Nanobody replacements against phosphocarrier protein HPr

The target was phosphocarrier protein HPr from Actinomycetota.

Target sequence: MISKNMVVQAGVGLHARPAAEFSQIAAAAPCEVLVGRIGGAQVKANSPLRLLTLKIKQGEEITVSLNTDDNALAQSLFEKLSTALVDK

Starting nanobody, numbered sequentially rather than by an antibody scheme: EVQLVESGGGVVQPGGSLRLSCAASGSTISNAYLAWYRQAPGKQRELVALIAPDGETYSADSVKGRFTISRVNAKDTVYLQMNSLRPEDTALYYCYMLRIRRGESYDYWGQGTLVTVSS

The predicted pose of the binder on its target:
Amino acid sequence: MISKNMVVQAGVGLHARPAAEFSQIAAAAPCEVLVGRIGGAQVKANSPLRLLTLKIKQGEEITVSLNTDDNALAQSLFEKLSTALVDK
Amino acid sequence: EVQLVESGGGVVQPGGSLRLSCAASGSTISNAYLAWYRQAPGKQRELVALIAPDGETYSADSVKGRFTISRVNAKDTVYLQMNSLRPEDTALYYCYMLRIRRGESYDYWGQGTLVTVSS
């Protein structure tokens, strides 16, 4: 399990396009992706609706956890996932 | 027992319209998150549109401006209005519900309704 904290910079927070795009990347990943508030319970990130339940606003920080020991895969996934969290 | 039953699929010409319905039984939908997904042959299931309990909606770019998700809580029903249909919209359309109760989440899938867009 490899984890990283990320800031959700998108204006709508982890909702709408950011949530849909983040979950799409998570669903395509070769390992399970979990997300939650810092120190909080995590949900499966492959569900955009579960991401909405976290009610993450612009500027808030999340912990993204990857069920893998492969550091190269983790870095690649973190880069892809982070692209969903900014305005386009 | 909670069940989701989709209806309204069928065969339609390009440019046509269909309205899909998803009726929930065994649960109200008032506090639920709902979505439509679709899966075309040989492709992965993809999100089409979602609607939150507070009325927040999102539609995938491929259908934005053409499809509209809505809900009528009094009927425990969620709808997908599909306009300006294209052959690439041909797919099995699934209703999905995420319900939160006392901090726990429960998810449910419908059986799907087939939409075919062809001349």

All structures and effects on binding here were computed, so they are plausible guesses rather than measurements.

1. The replacements Y58→L in CDR2 and L98→F in CDR3 were predicted to diminish binding greatly relative to the starting design, which remained the baseline. Y58 had rested against target A16, R17 and A20, and L98 against target L49 and R50. The variant could not be placed reliably, so its contacts were unknown, and neither replacement could be blamed alone.

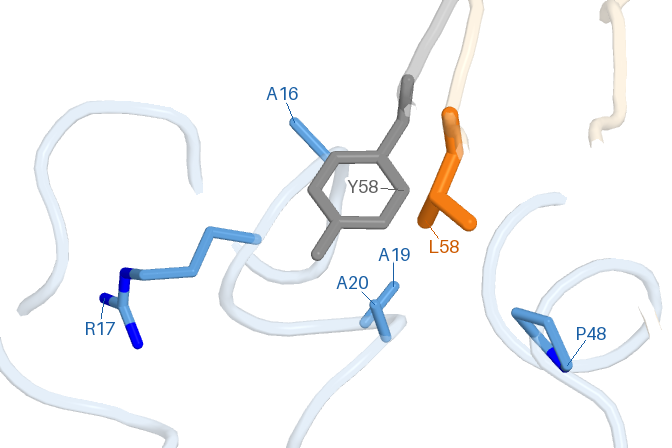
Y58→L is shown near target A16, R17, A19, A20 and P48, with the old side chain gray, the new one orange and target residues blue. Each close-up shows one of several predicted models, with close polar atoms joined by dashes; only those that persist from model to model count as bonds in the text.

2. With D107→T in CDR3, predicted affinity fell sharply. D107 had formed a salt bridge with target R50, which neutral threonine cannot do. No dependable binding arrangement emerged, suggesting that the charge pair helped anchor the nanobody.

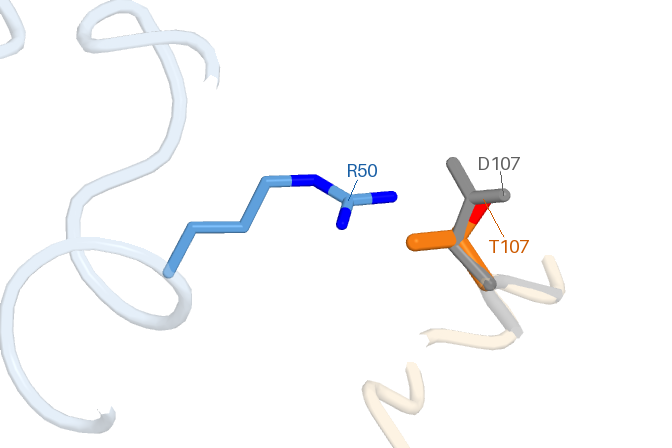
D107→T is shown beside target R50, with the variant laid onto the baseline pose.

3. Together, L34→V in CDR1 and L50→Y in CDR2 were predicted to boost binding greatly, and both entered the baseline. L50 had touched target P48, L49 and L52. Tyrosine kept the leucine contacts, gave up P48, and lay against target A16 while hydrogen-bonding to its backbone. Binder E56 lost its own bond to that backbone and its contact with L52. Position 34 only grazed target L49 before and after, so the tyrosine, with its nonpolar ring and polar tip, was the likelier contributor, though it was not tested alone.

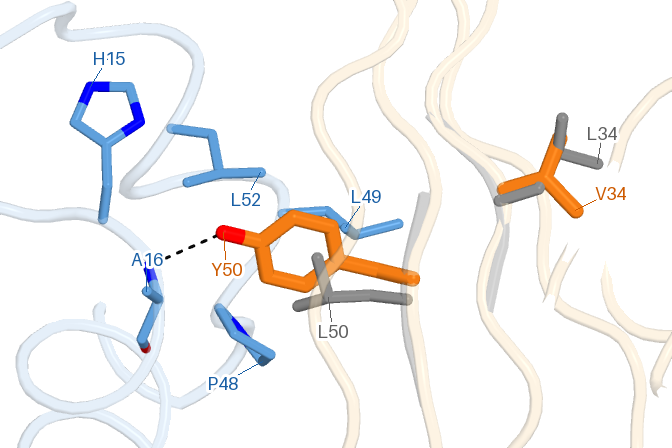
L50→Y and L34→V appear with target H15, A16, P48, L49 and L52.

4. Combining E56→S in CDR2 with Y96→W in CDR3 was predicted to destabilize the complex severely. E56 had leaned on target H15 and hydrogen-bonded to it, while Y96 had touched target L49. Neither new residue held a lasting contact. Serine may have been too short and tryptophan too bulky, but their effects could not be separated.

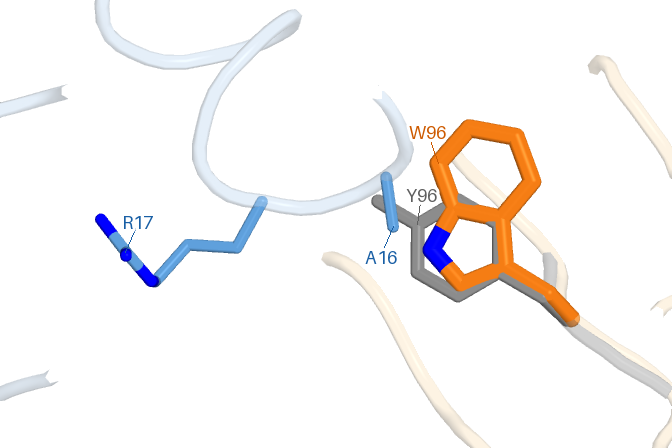
Y96→W is drawn with target A16 and R17, with the old binder laid onto the new pose.

5. Y33→R in CDR1 and S105→D in CDR3 lowered predicted affinity steeply. Y33 had covered target L49, L52 and T53, whereas arginine missed L52. Binder A35 also lost target L49, although binder Y50 gained target P48. D105 turned serine's hydrogen bond with target R50 into a salt bridge, which may have been too little to offset a charge placed on a largely nonpolar patch.

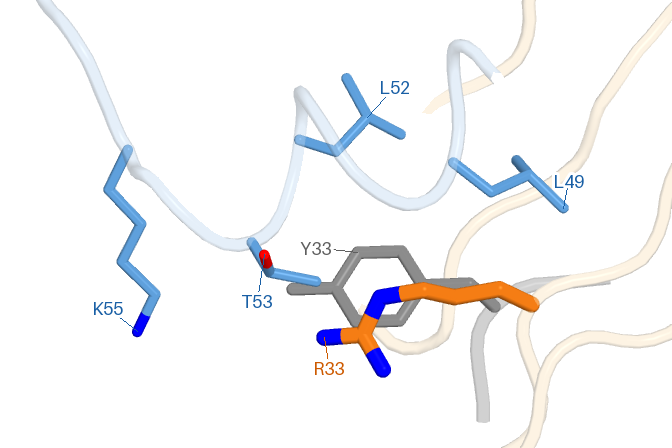
Y33→R is shown among target L49, L52, T53 and K55.

6. The CDR3 pair L98→Y and D107→E was predicted to diminish binding greatly. Y98 kept the contacts with target L49 and R50 and added T53, and E107 preserved the salt bridge, but binder S105 lost its hydrogen bond to R50. The larger side chains may have disturbed the fit around that arginine, although the contacts hardly explained so large a drop.

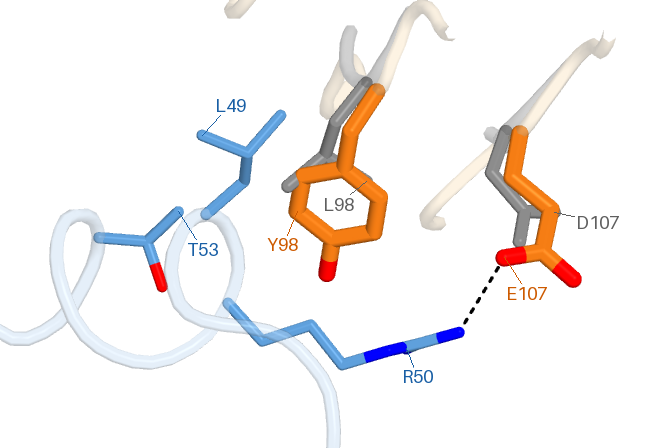
L98→Y and D107→E appear beside target L49, R50 and T53.

7. On its own, Y33→V made predicted affinity fall sharply. Valine still met target L49 and L52 but no longer reached T53, and a restored hydrogen bond from binder E56 to the target A16 backbone did not compensate. Hydrophobic character alone seemed insufficient at this position.

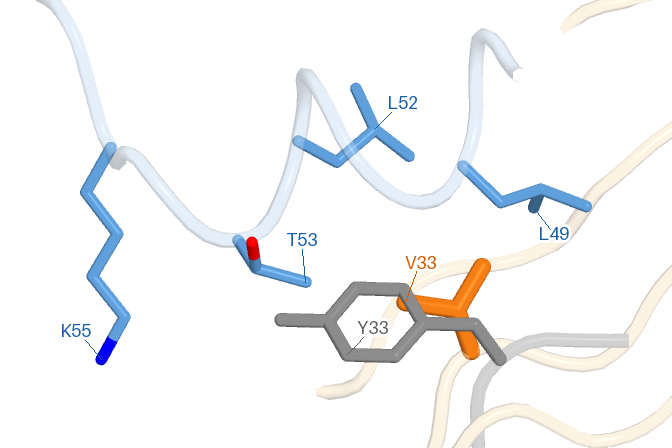
Y33→V is drawn with target L49, L52, T53 and K55.

8. Y33→S was predicted to destabilize the complex. Serine retained target L49 but lost L52 and T53, while binder Y96 gained a hydrogen bond to target S47. Losing the broad ring probably accounted for the decline, but the contacts did not clearly explain why serine cost less than valine.

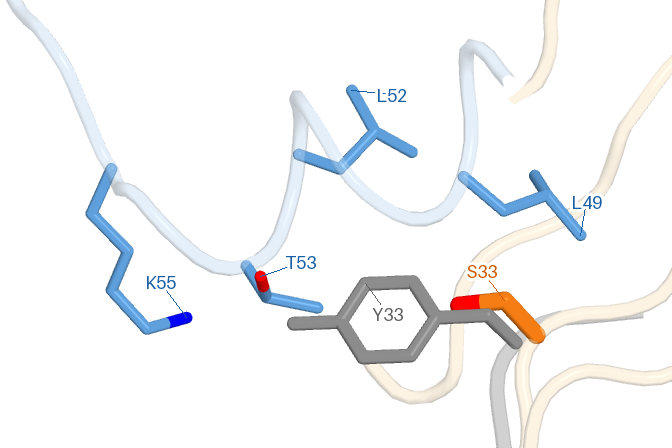
Y33→S is shown near target L49, L52, T53 and K55.

9. When Y33→D accompanied the reversion V34→L, predicted affinity fell steeply. The variant had no trustworthy pose to compare with Y33's coverage of target L49, L52 and T53, or with V34's glancing contact with L49. A carboxylate beside leucines would be costly to strip of water, which offered one possible explanation.

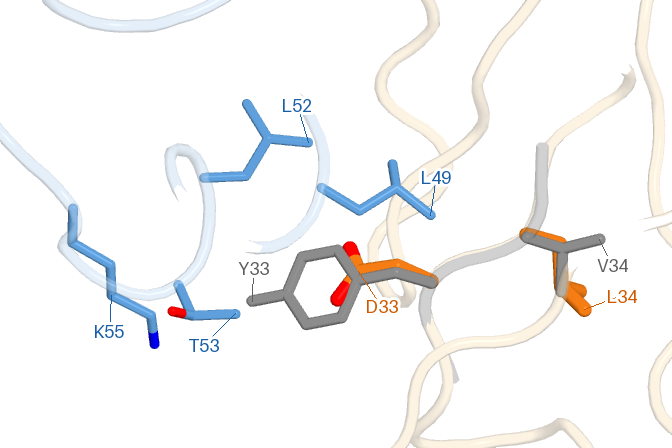
Y33→D and V34→L are laid onto the baseline pose beside target L49, L52, T53 and K55.

10. V34→P with Y96→F was predicted to diminish binding. Proline skimmed target L49 as valine had, and phenylalanine kept tyrosine's contact with it, but binder A35 lost its hold on that leucine. Proline might have distorted the neighbouring backbone, though a cost from the phenylalanine could not be excluded.

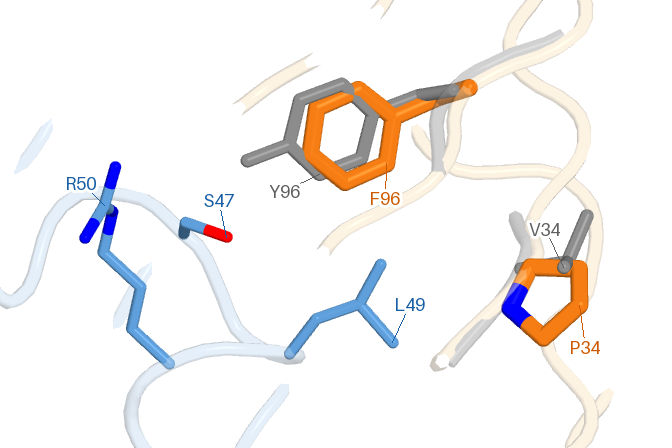
Y96→F and V34→P appear with target S47, L49 and R50.

11. The reversion Y50→L, paired with D107→E, was predicted to destabilize the complex greatly. Leucine held target L49 and L52 and regained P48, but lost both the contact and the backbone hydrogen bond with A16. E107 lay against target R50 with the salt bridge intact, and the nanobody shifted its position. This fitted a useful role for binder Y50, although the longer acid may also have hurt.

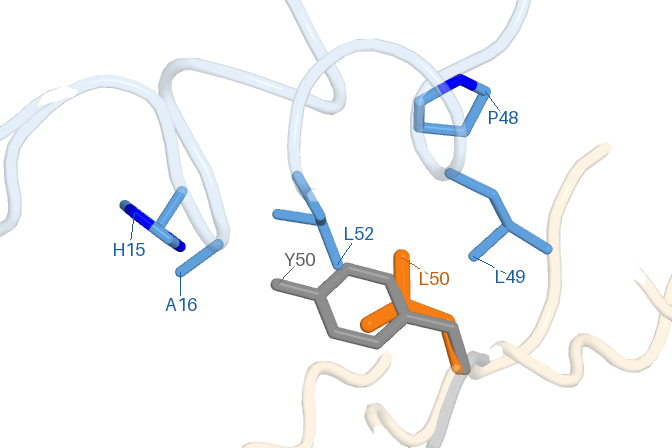
Y50→L is shown among target H15, A16, P48, L49 and L52.

12. After Y33→F and Y50→H, predicted affinity dropped sharply. F33 still covered target L49, L52 and T53. H50 stayed on the same leucines but lost target A16 and the bond to its backbone. Histidine's shorter reach was the more visible problem, but the missing hydroxyl at position 33 could also have mattered.

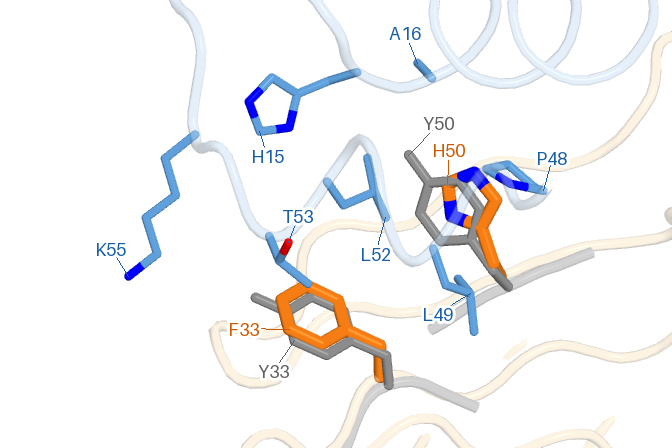
Y50→H and Y33→F are drawn with target H15, A16, P48, L49, L52, T53 and K55.

13. Y58→D and S105→Q were predicted to diminish binding severely. Aspartate kept target A16 but lost R17 and A20. Nearby, binder Y50 lost its hydrogen bond to A16, and binder E56 let go of target H15. Q105 lay along target R50, keeping a hydrogen bond there and adding one to T53, but this apparently could not make up for the loosening across CDR2.

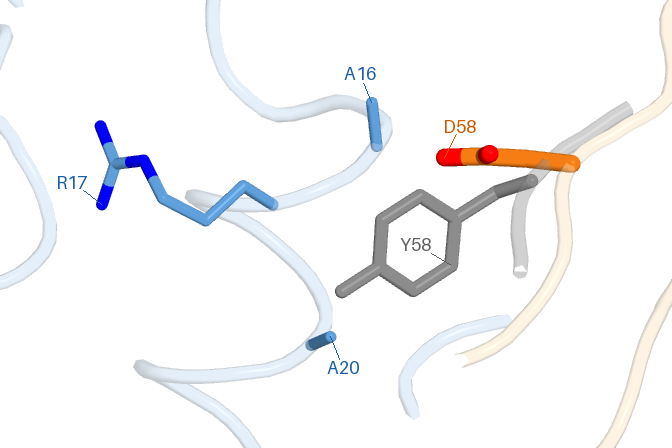
Y58→D appears beside target A16, R17 and A20.

14. With E56→N and S105→R, predicted affinity fell. Asparagine did not maintain glutamate's interaction with target H15. R105 reached target V43 and hydrogen-bonded to T53, but it also pressed a positive charge against target R50, where serine had made a hydrogen bond. Either that repulsion or the loss of H15 could have outweighed the new contacts.

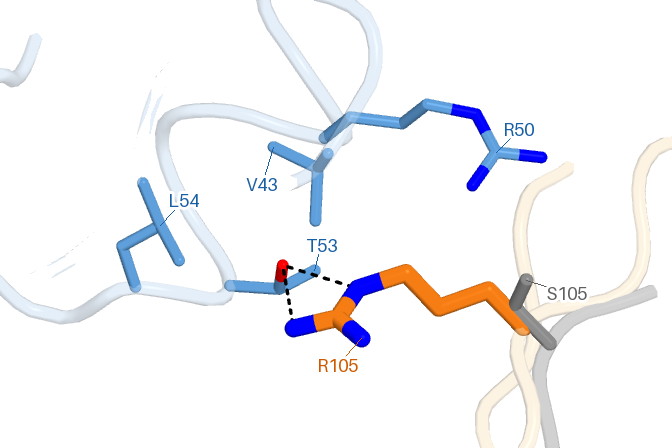
S105→R is shown near target V43, R50, T53 and L54.

15. D107→N alone was predicted to destabilize the complex. The salt bridge to target R50 gave way to a marginal contact. Because asparagine closely matches aspartate in size, the result pointed to the value of the negative charge itself.

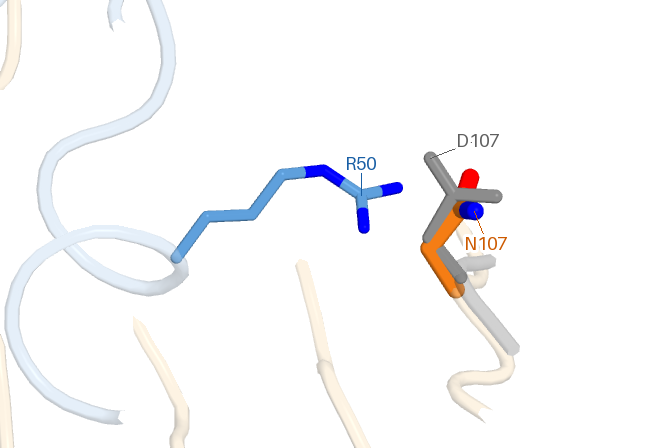
D107→N is drawn beside target R50.

16. Y96→S raised predicted affinity and was carried into the baseline. Serine only brushed target L49, where tyrosine had made fuller contact, but binder framework residue Y37 now met target P48. Removing bulk may have let the framework settle closer, a benefit arising away from the replaced side chain.

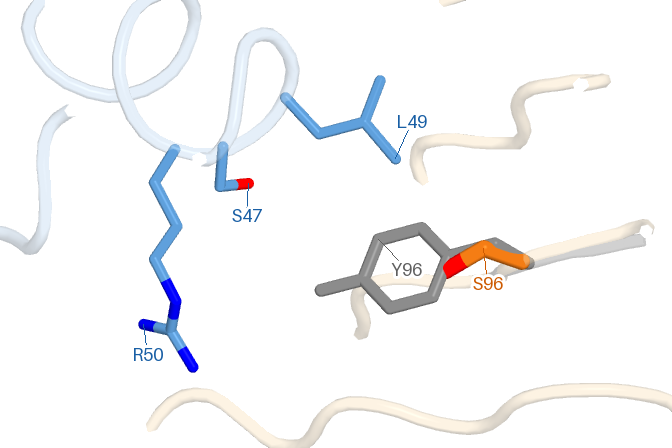
Y96→S appears with target S47, L49 and R50.

17. Pairing Y58→G with D107→S was predicted to diminish binding greatly. Glycine had no side chain to cover target A16, R17 and A20, and serine traded the salt bridge with target R50 for a faint contact. Both losses probably contributed, in unknown shares.

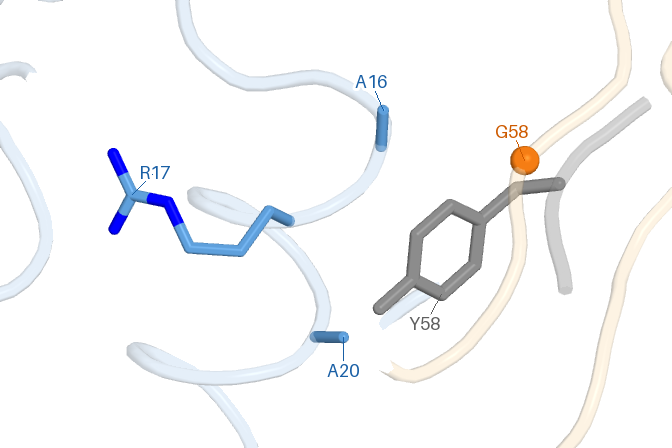
Y58→G is shown beside target A16, R17 and A20.

18. V34→F left predicted affinity essentially unchanged, and the baseline kept valine. Both residues made only slight contact with target L49, suggesting that this side chain contributed little directly to the interface.

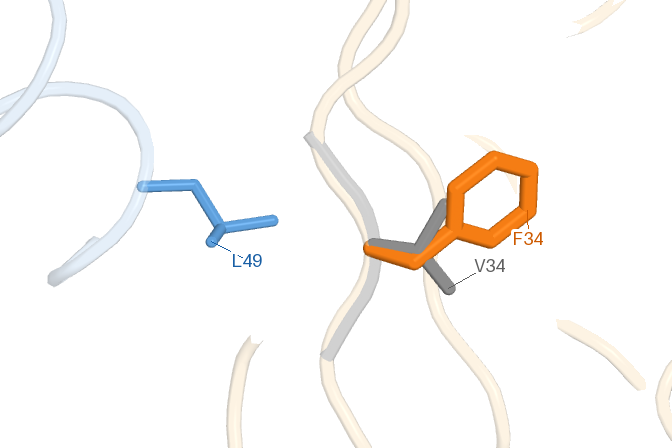
V34→F is drawn near target L49.

19. L98→I and S105→N were predicted to destabilize the complex. Isoleucine retained the contacts with target L49 and R50, while position 105 now hydrogen-bonded to R50 through its own backbone. Altered branching or bond geometry may have mattered, but such similar contacts gave no clear explanation.

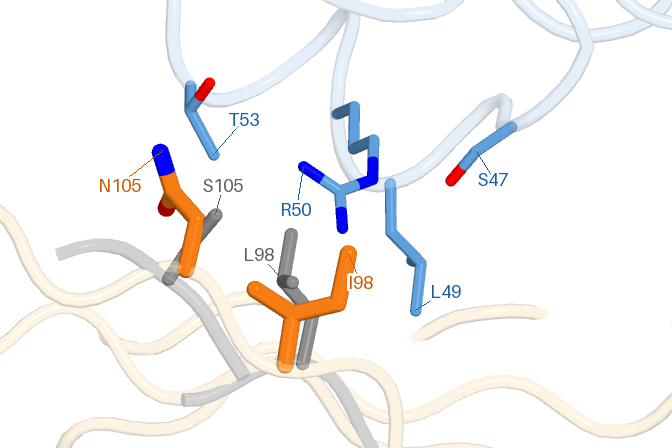
L98→I and S105→N appear with target S47, L49, R50 and T53.

The best design came from trial 16 and carried L34→V, L50→Y and Y96→S. Its predicted affinity was far above that of the start, and its interface was modelled with confidence.

Final sequence: EVQLVESGGGVVQPGGSLRLSCAASGSTISNAYVAWYRQAPGKQRELVAYIAPDGETYSADSVKGRFTISRVNAKDTVYLQMNSLRPEDTALYYCSMLRIRRGESYDYWGQGTLVTVSS

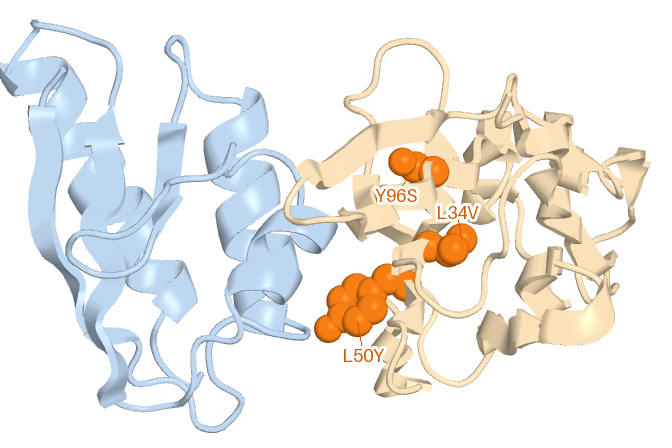
The final complex is shown with the target pale blue, the binder pale orange, and the side chains from L34→V, L50→Y and Y96→S as orange spheres.

The predictions favored broad coverage of the target's helical patch at L49, L52 and T53, supplied by binder Y33, A35, Y50, L98 and I100. Tyrosine was preferred at 33, where it spanned the patch, and apparently at 50, where it also bonded to the target A16 backbone. Beside these, the ring of binder Y58 covered target A16, R17 and A20, and the long polar side chain of E56 reached target H15. Target R50 was best served by aspartate at binder 107, supported by a small hydrogen-bonding serine at 105.

Serine was favored over tyrosine at binder 96, possibly because it made room for the framework. In the final model, binder Y37 and L47 met target P48, while binder Q44 and the R45 backbone hydrogen-bonded to target Q24. Position 34 accepted either valine or phenylalanine.

The predictions argued most directly against a small side chain at binder 33 or a neutral one at 107. Paired replacements also cautioned against charge at 33, proline at 34, shorter residues at 50, 56 or 58, and larger or positive residues around target R50, where added contacts repeatedly came with lower predicted affinity.